Interviewer: The target is a thioesterase superfamily protein from Megamonas hypermegale: MIKELKTGIIGVAKTIVNEQNTAKAMKSGTLDVFATPCMCALMEEASCSCINAYLDEGCGTVGISLNITHDRPSAIGDEIVATATLIKIEGRKLTFEVQAKDDDKIIGKGTHERFIINNEKFMAKLNK

The starting nanobody, numbered sequentially, is: EVQLVESGGGLVQPGRSLTLSCAASGFTVSDSYMGWYRQAPGKQRELVAAILLVGTIYADSVKGRFTISRDNAKNSIYLQMNSLRPEDTALYYCAKVYFYTPNLNDLKAVAYWGQGTQVTVSS

This is the structural model for those sequences.
């Protein structure tokens, strides 16, 4: 039941840039800067945290699209904060505006879509 | 210093349109979450529409009738209000919103309020 799920709610996720989440470590570049795919993962984490308490028991979401820019690099030791705002609900499809900050400066932004699913049913179809 | 100056309110007949404007100073509108809130007589202030970095949000009661927009060159936001109804009568406030608030529908989300502009819809 998504009775109390409404646009305008916000989720947050945080990380520290370290040797495991750099572009070099992720093989998404050669430098020790915060990796774009790790920023994307953090944005997805924020999106999940935004709506987790509103989902029926046994339900989750799966990501179906990300359309973002990564506009500013971040160094090892920086704290990165991702924020996801629920901006549209279309049945079971949820659209978020996502953004990430390093020390109050925006380092990336965009949109993210997730789809509400029943966990057991989803995994049953995948494992077939 | 942050300032928000609303304009464009007035008395209109039902079914007509009105455009509200909010000129901002002391910060860049394109880098901020901004919104229009309204307070009808005897009611609590409520979110009408918000404009984020790339997306927008509307209250269910105004979806399809109201449009929020931004003009970065004028550092301003607007609210286009079409098909106005008597229940849209309210004092309309421009607002700058915190990024880290858990819910934009909560008035604690608002960092700065404008002075408000009155919209009255009556025959």
């Amino acid at each position: 039941m998504i009775k109390e799920l409404k646009t305008g709610i916000i989720g947050v996720a945080k990380t520290i840039v370290n040797e495991q989440n750099t572009a070099k470590a992720m093989k998404s570049g050669t430098l020790d800067v915060f990796a774009t795919p790790c920023m994307c993962a953090l944005m997805e984490e924020a999106s999940c945290s935004c709506i987790n308490a509103y989902l029926d028991e046994g339900c989750g979401t799966v990501g179906i699209s990300l359309n973002i820019t990564h506009d500013r690099p971040s160094a090892i030791g920086d704290e990165i904060v991702a924020t996801a705002t629920l901006i549209k609900i279309e049945g079971r499809k949820l659209t978020f505006e996502v953004q990430a900050k390093d020390d109050d400066k925006i380092i990336g932004k965009g949109t993210h879509e997730r789809f509400i699913i029943n966990n057991e049913k989803f995994m049953a179809k995948l494992n077939k | 210093e942050v300032q928000l100056v609303e304009s464009g309110g007035g008395l209109v007949q039902p079914g007509r349109s009105l455009t509200l404007s909010c000129a901002a100073s002391g910060f860049t509108v394109s880098d901020s979450y901004m919104g229009w809130y309204r307070q009808a007589p005897g009611k609590q202030r409520e979110l009408v529409a918000a404009i984020l970095l790339v997306g927008t949000i509307y209250a269910d009661s105004v979806k399809g009738r109201f449009t929020i927009s931004r003009d970065n060159a004028k550092n301003s936001i607007y609210l286009q209000m079409n098909s106005l109804r008597p229940e849209d009568t309210a004092l309309y406030y421009c607002a700058k919103v915190y990024f880290y608030t858990p819910n934009l529908n909560d008035l604690k989300a608002v960092a700065y309020w404008g002075q408000g502009t009155q919209v009255t819809v009556s025959s």

Designer: All structures and binding changes here are computed predictions, not observations.

Interviewer: Does changing the binder's phenylalanine 99 to aspartate weaken binding?

Designer: No, it greatly strengthens predicted binding. In CDR3, Phe99 only rests against target Lys101. Aspartate forms a salt bridge with that lysine and a hydrogen bond to target Gln99, which probably suits this polar patch better. Although binder Ile57 loses contact with target Thr7, this becomes the working design.

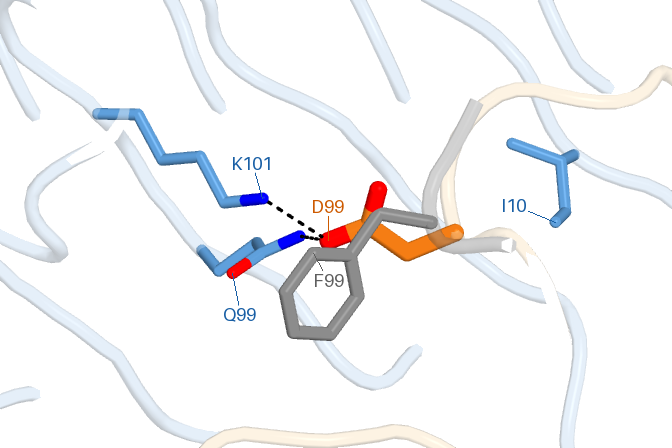
Phenylalanine 99 to aspartate near target Gln99 and Lys101, with the old side chain gray, the new orange and target residues blue. Each close-up shows one of several predicted models, with close polar atoms joined by dashes; some don't hold up in repeat predictions, and the text doesn't count them.

Interviewer: Is the mutant with isoleucine 57 to valine, aspartate 99 to phenylalanine and threonine 101 to serine an improvement?

Designer: No, a large predicted regression. Val57 in CDR2 adds contacts with target Thr7 and Gly8, and binder position 101 stays peripheral. The likely cost is undoing Asp99's polar bonds.

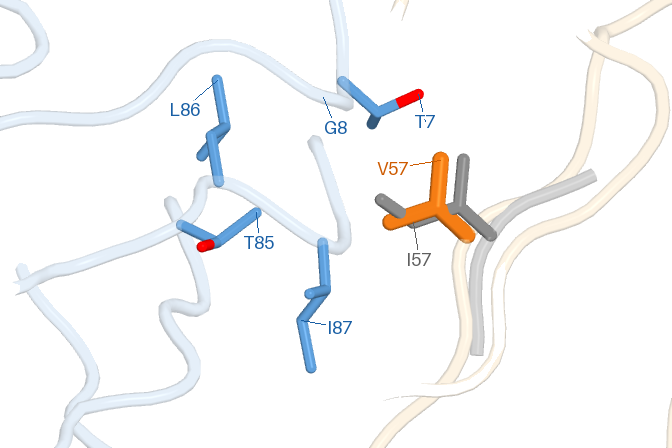
Isoleucine 57 to valine beside target Thr7, Gly8 and Ile87.

Interviewer: With tyrosine 33 to lysine, leucine 53 to phenylalanine and glycine 55 to leucine, does it bind more tightly than the working design?

Designer: No, modelled binding is far weaker. Before the changes, Tyr33 in CDR1 grazes the target, while the backbones of CDR2 residues 53 and 55 bond to target Glu97. Bulkier side chains might crowd that site, but the mutant cannot be placed reliably.

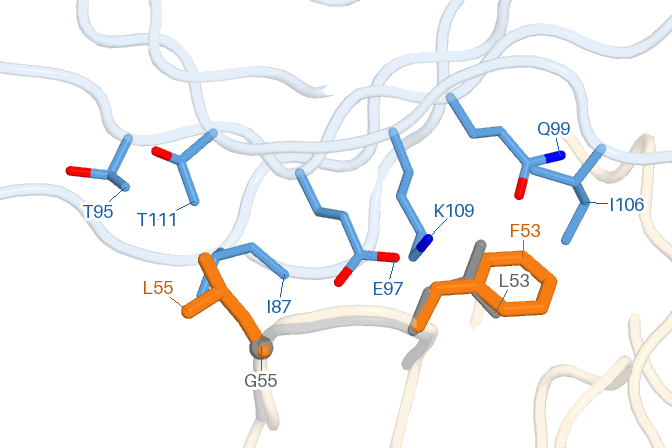
Leucine 53 to phenylalanine and glycine 55 to leucine around target Glu97.

Interviewer: I'm curious whether isoleucine 57 to asparagine, aspartate 99 to methionine and asparagine 105 to tryptophan hold the target more firmly.

Designer: No, much less firmly, by prediction. The old residues engage target Ile87, Gln99, Lys101, Lys6 and Thr7. Methionine cannot keep the salt bridge, but without a trustworthy complex the blame stays undivided.

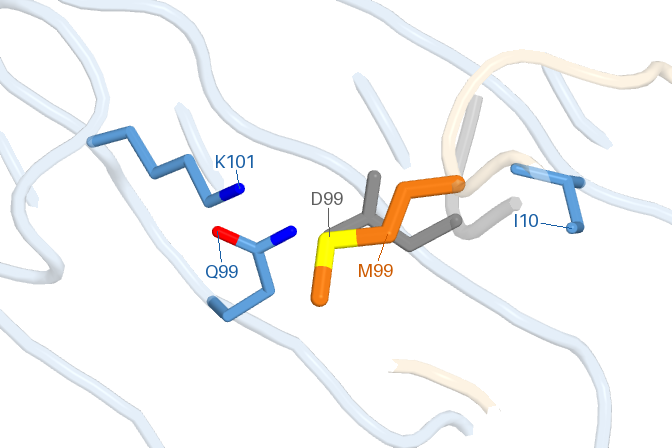
Aspartate 99 to methionine near target Gln99 and Lys101.

Interviewer: Assess whether tyrosine 33 to lysine, tyrosine 100 to arginine and asparagine 103 to methionine damage binding.

Designer: They do; predicted binding suffers badly. In CDR3, Tyr100 originally brushes target Val12 and Asn103 lies against target Ile9. The new contacts are uncertain, though added positive charge may suit this lysine-rich face poorly.

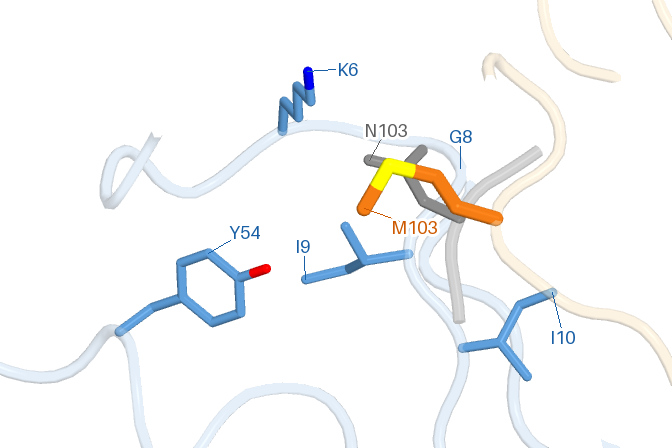
Asparagine 103 to methionine near target Lys6 and Ile9.

Interviewer: Would tyrosine 33 to phenylalanine, leucine 53 to isoleucine and glycine 55 to serine strengthen the grip?

Designer: Yes, computed binding strengthens, and all three are kept. Ser55 retains the backbone bond to target Glu97, adds a side-chain hydrogen bond to it, and meets target Ile87. Ile53 stays against target Ile106 but leaves Gln99 and Lys109, while Phe33 makes only glancing contact. Serine's hydroxyl plausibly helps, though its effect is not isolated.

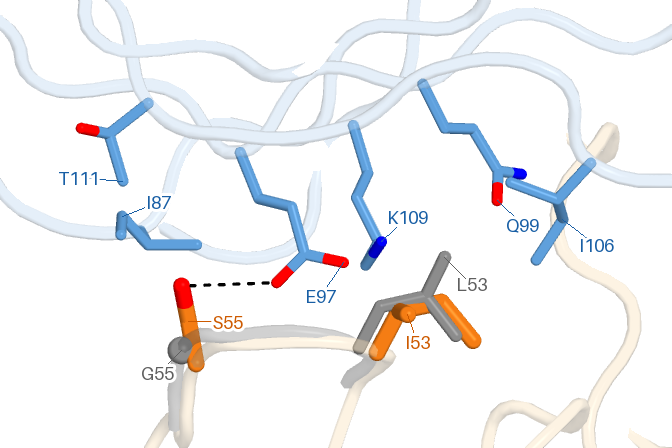
Leucine 53 to isoleucine and glycine 55 to serine near target Ile87, Glu97 and Ile106.

Interviewer: Does proline 102 to valine weaken binding?

Designer: Yes, it is predicted to. Either residue pairs its backbone with that of target Ile10, so the contacts don't explain it. Proline's ring may help hold CDR3 in shape.

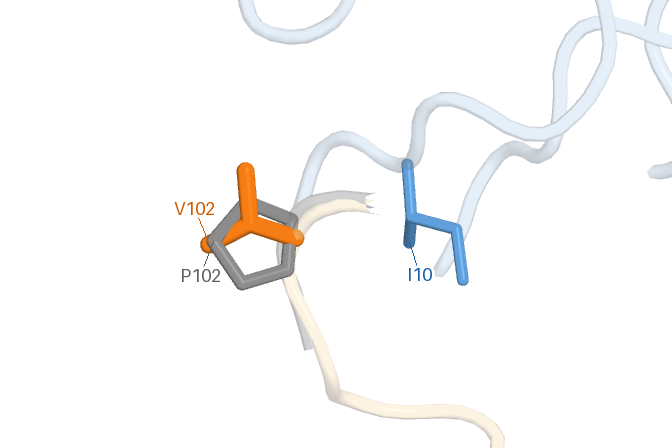
Proline 102 to valine beside target Ile10.

Interviewer: Do valine 54 to isoleucine, tyrosine 100 to glutamate and asparagine 103 to aspartate represent an improvement?

Designer: Yes, a predicted improvement, and the new working design. Glu100 settles against target Val12 and forms a salt bridge with Lys14, while Asp103 forms one with target Lys6. Ile54 keeps valine's partners, and binder Phe33 now sits against target Ile10. Complementary charge is a likely contributor, but the changes come together.

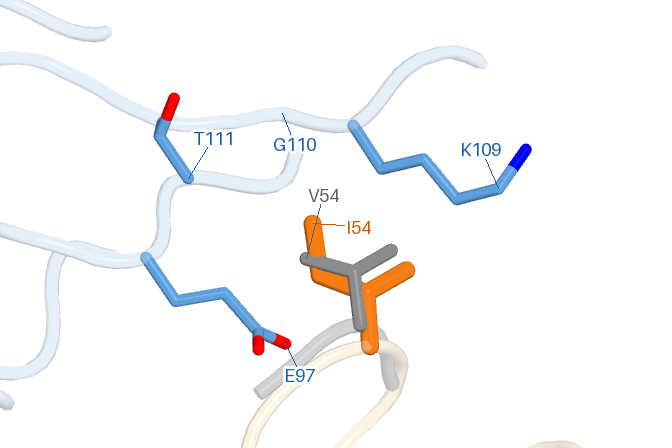
Valine 54 to isoleucine near target Glu97, Lys109 and Gly110.

Interviewer: Does the phenylalanine 33 to glutamine mutant bind more tightly?

Designer: No, expected binding is weaker. Glutamine only skims target Ile10, and binder Asp99 loses its hydrogen bond to target Gln99. A nonpolar ring probably suits that isoleucine better than an amide does.

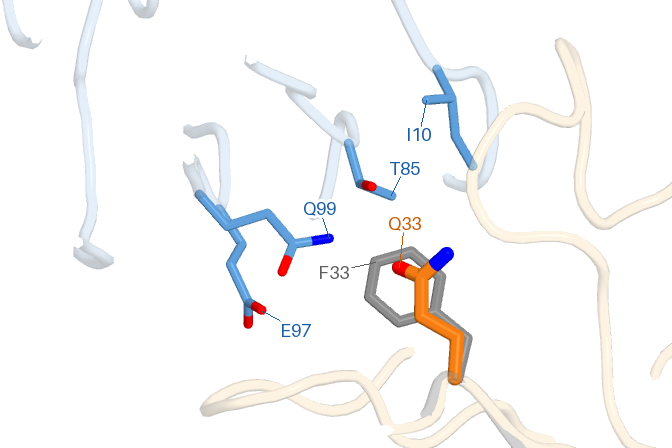
Phenylalanine 33 to glutamine near target Ile10 and Thr85.

Interviewer: I wonder whether isoleucine 54 to valine, aspartate 103 to glutamate and leucine 104 to isoleucine leave the target more firmly bound.

Designer: No, less firmly in the model. Val54 and Glu103 keep the same partners, but Ile104 loses target Ile10, as does binder Phe33, and Glu100's salt bridge disappears. Leucine's shape may matter here.

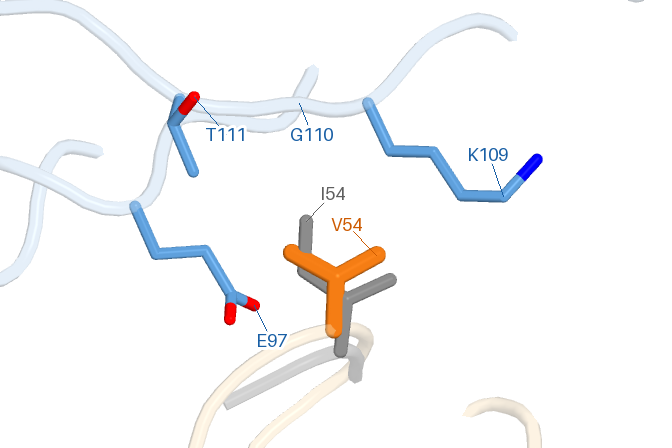
Isoleucine 54 to valine near target Glu97, Lys109 and Gly110.

Interviewer: Assess whether leucine 52 to threonine, glutamate 100 to tyrosine and threonine 101 to isoleucine do damage.

Designer: They do; modelled binding falls sharply. Thr52 in CDR2 trades packing against target Thr85 and Glu97 for a hydrogen bond to Glu97, while binder Ser55 loses its side-chain bond there. Tyr100 gives up the bridge to target Lys14, and Ile101 remains marginal. The new bond apparently cannot repay those losses.

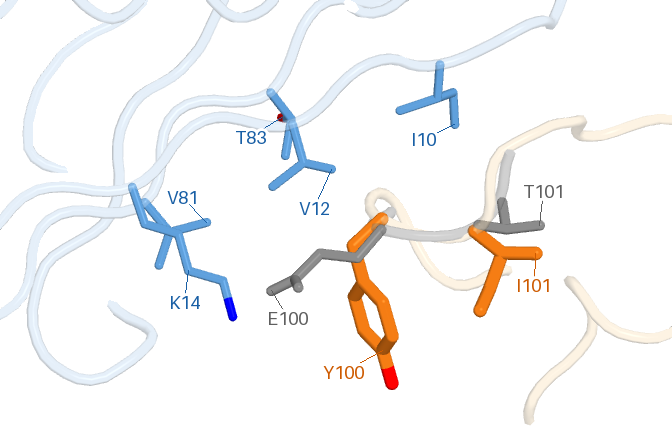
Glutamate 100 to tyrosine and threonine 101 to isoleucine near target Ile10, Val12 and Lys14.

Interviewer: Would isoleucine 54 to valine, serine 55 to glycine and glutamate 100 to aspartate strengthen the grip?

Designer: No, the predicted grip weakens. Gly55 keeps only its backbone bond to target Glu97, and Asp100 finds no lasting partner. Aspartate has glutamate's charge but may be too short to reach target Lys14.

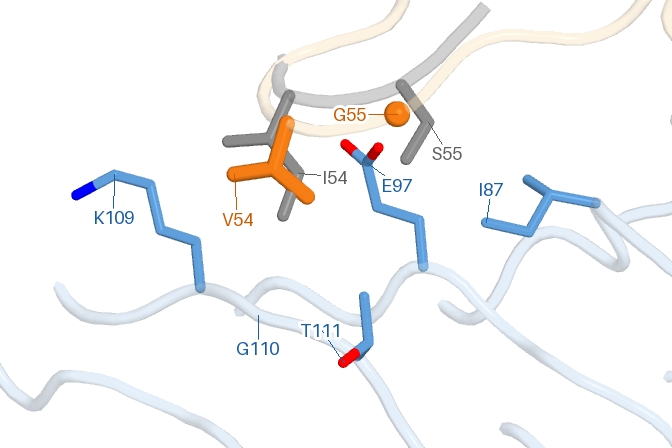
Isoleucine 54 to valine and serine 55 to glycine near target Ile87 and Glu97.

Interviewer: Does leucine 104 to arginine weaken binding?

Designer: Yes, greatly, by prediction. Arginine keeps the contacts with target Gly8 and Ile10 and even adds a hydrogen bond to Thr85. But the binder loses Phe33's packing, Asp99's hydrogen bond and Glu100's salt bridge. Accommodating a long, charged side chain seems to disturb its surroundings.

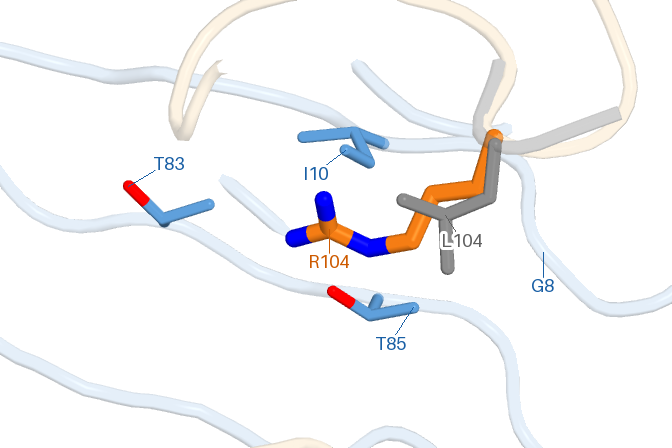
Leucine 104 to arginine near target Gly8, Ile10 and Thr85.

Interviewer: Is leucine 52 to serine an improvement?

Designer: No, a large computed regression. No dependable bound arrangement emerges. Leucine covers target Thr85 and Glu97, and the threonine-containing mutant also fares badly, so this position probably needs nonpolar bulk.

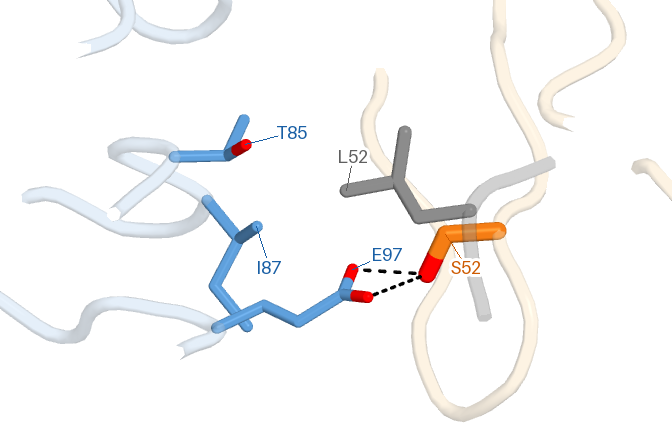
Leucine 52 to serine near target Thr85 and Glu97.

Interviewer: With aspartate 99 to glutamate, glutamate 100 to leucine and leucine 104 to valine, is binding tighter?

Designer: No, it is predicted to be weaker. Glu99 still bridges to target Lys101, but loses Gln99 and approaches the target's like-charged Asp104. Leu100 cannot pair with target Lys14, and Val104 falls short of target Ile10. A new backbone bond from binder Asp31 to target Lys101 apparently doesn't compensate.

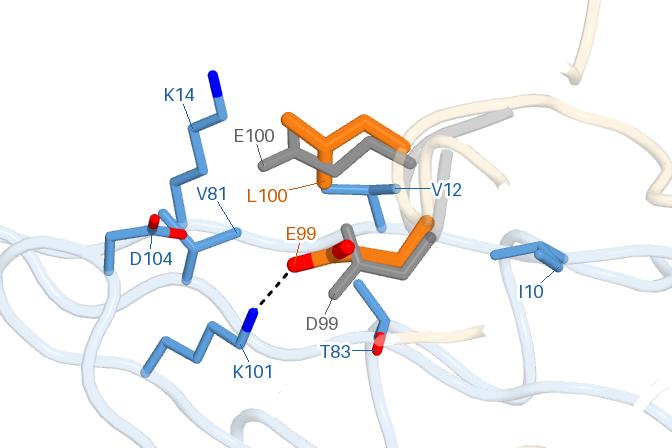
Aspartate 99 to glutamate and glutamate 100 to leucine near target Lys14, Lys101 and Asp104.

Interviewer: I'm curious whether isoleucine 57 to valine, aspartate 99 to proline and threonine 101 to alanine give a firmer hold.

Designer: No, a looser one in the model. Val57 adds target Thr7 and Ala101 stays peripheral, but Pro99 forfeits the bonds to target Gln99 and Lys101. Glu100's bridge and Phe33's packing go too. Lost charge pairing is a plausible cause.

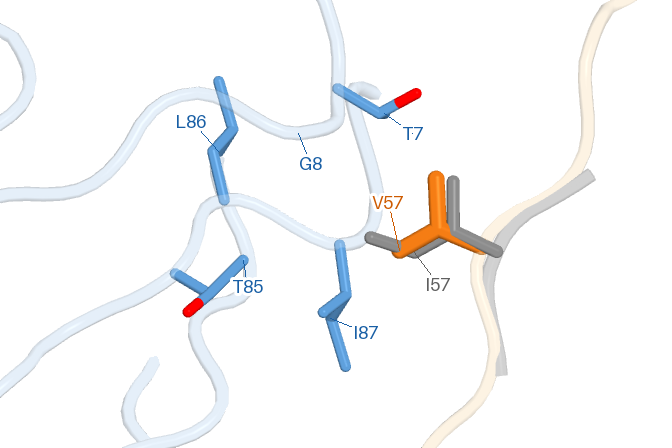
Isoleucine 57 to valine beside target Thr7 and Ile87.

Interviewer: Assess whether aspartate 99 to asparagine, glutamate 100 to serine and aspartate 103 to methionine damage binding.

Designer: They do; expected binding suffers heavily. The salt bridges to target Lys101, Lys14 and Lys6 all vanish, though Met103 still meets target Ile9. Binder Phe33 and Asn105 also lose contacts. This suggests the acidic residues matter as a group.

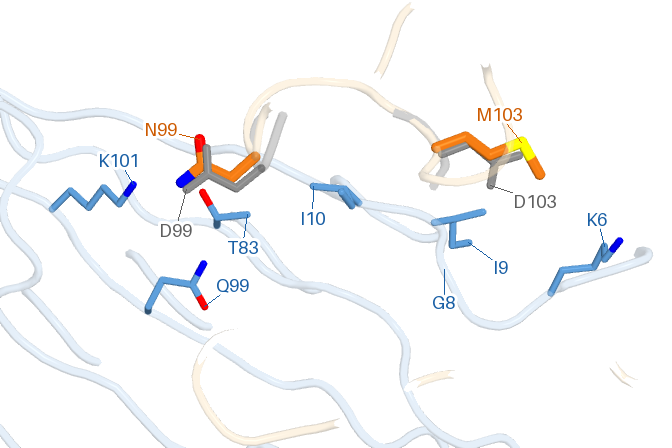
Aspartate 99 to asparagine and aspartate 103 to methionine near target Lys6, Ile9 and Lys101.

Interviewer: Which design comes out best overall?

Designer: The working design from the eighth mutant, predicted to bind far better than the start: EVQLVESGGGLVQPGRSLTLSCAASGFTVSDSFMGWYRQAPGKQRELVAAILIISTIYADSVKGRFTISRDNAKNSIYLQMNSLRPEDTALYYCAKVYDETPDLNDLKAVAYWGQGTQVTVSS

It carries Phe33, Ile53, Ile54, Ser55, Asp99, Glu100 and Asp103, and its interface is modelled with confidence.

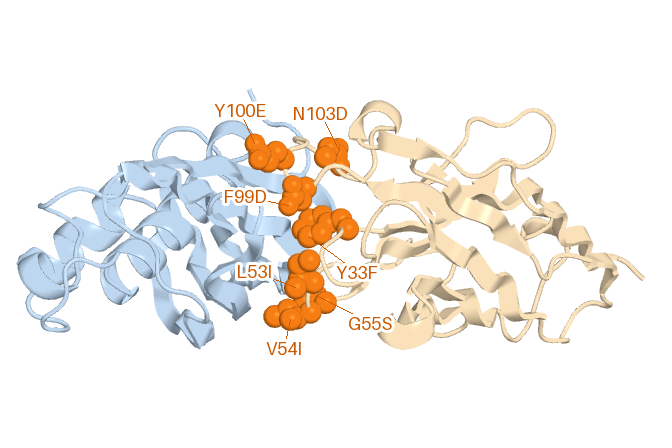
The final complex, target pale blue and binder pale orange, with side chains that differ from the start as orange spheres.

Interviewer: What does this target want from a binder?

Designer: The predictions favor an acidic CDR3 with side chains of suitable length: Asp99 facing target Lys101, Glu100 facing Lys14 and Asp103 facing Lys6. Only Asp99's gain is shown in isolation. They also favor keeping Pro102 and Leu104, whose backbones pair with the target strand at Ile10 and Gly8, with Leu104 and Phe33 giving Ile10 nonpolar cover.

In CDR2, they favor bulky, nonpolar Leu52, aliphatic residues at 53 and 54, and a small hydrogen-bond donor at 55, with backbones 53 to 55 bonding to target Glu97. They disfavor neutralizing the acids, small polar residues at 52, glutamine at 33 and arginine at 104, where an extra hydrogen bond comes at the expense of contacts elsewhere.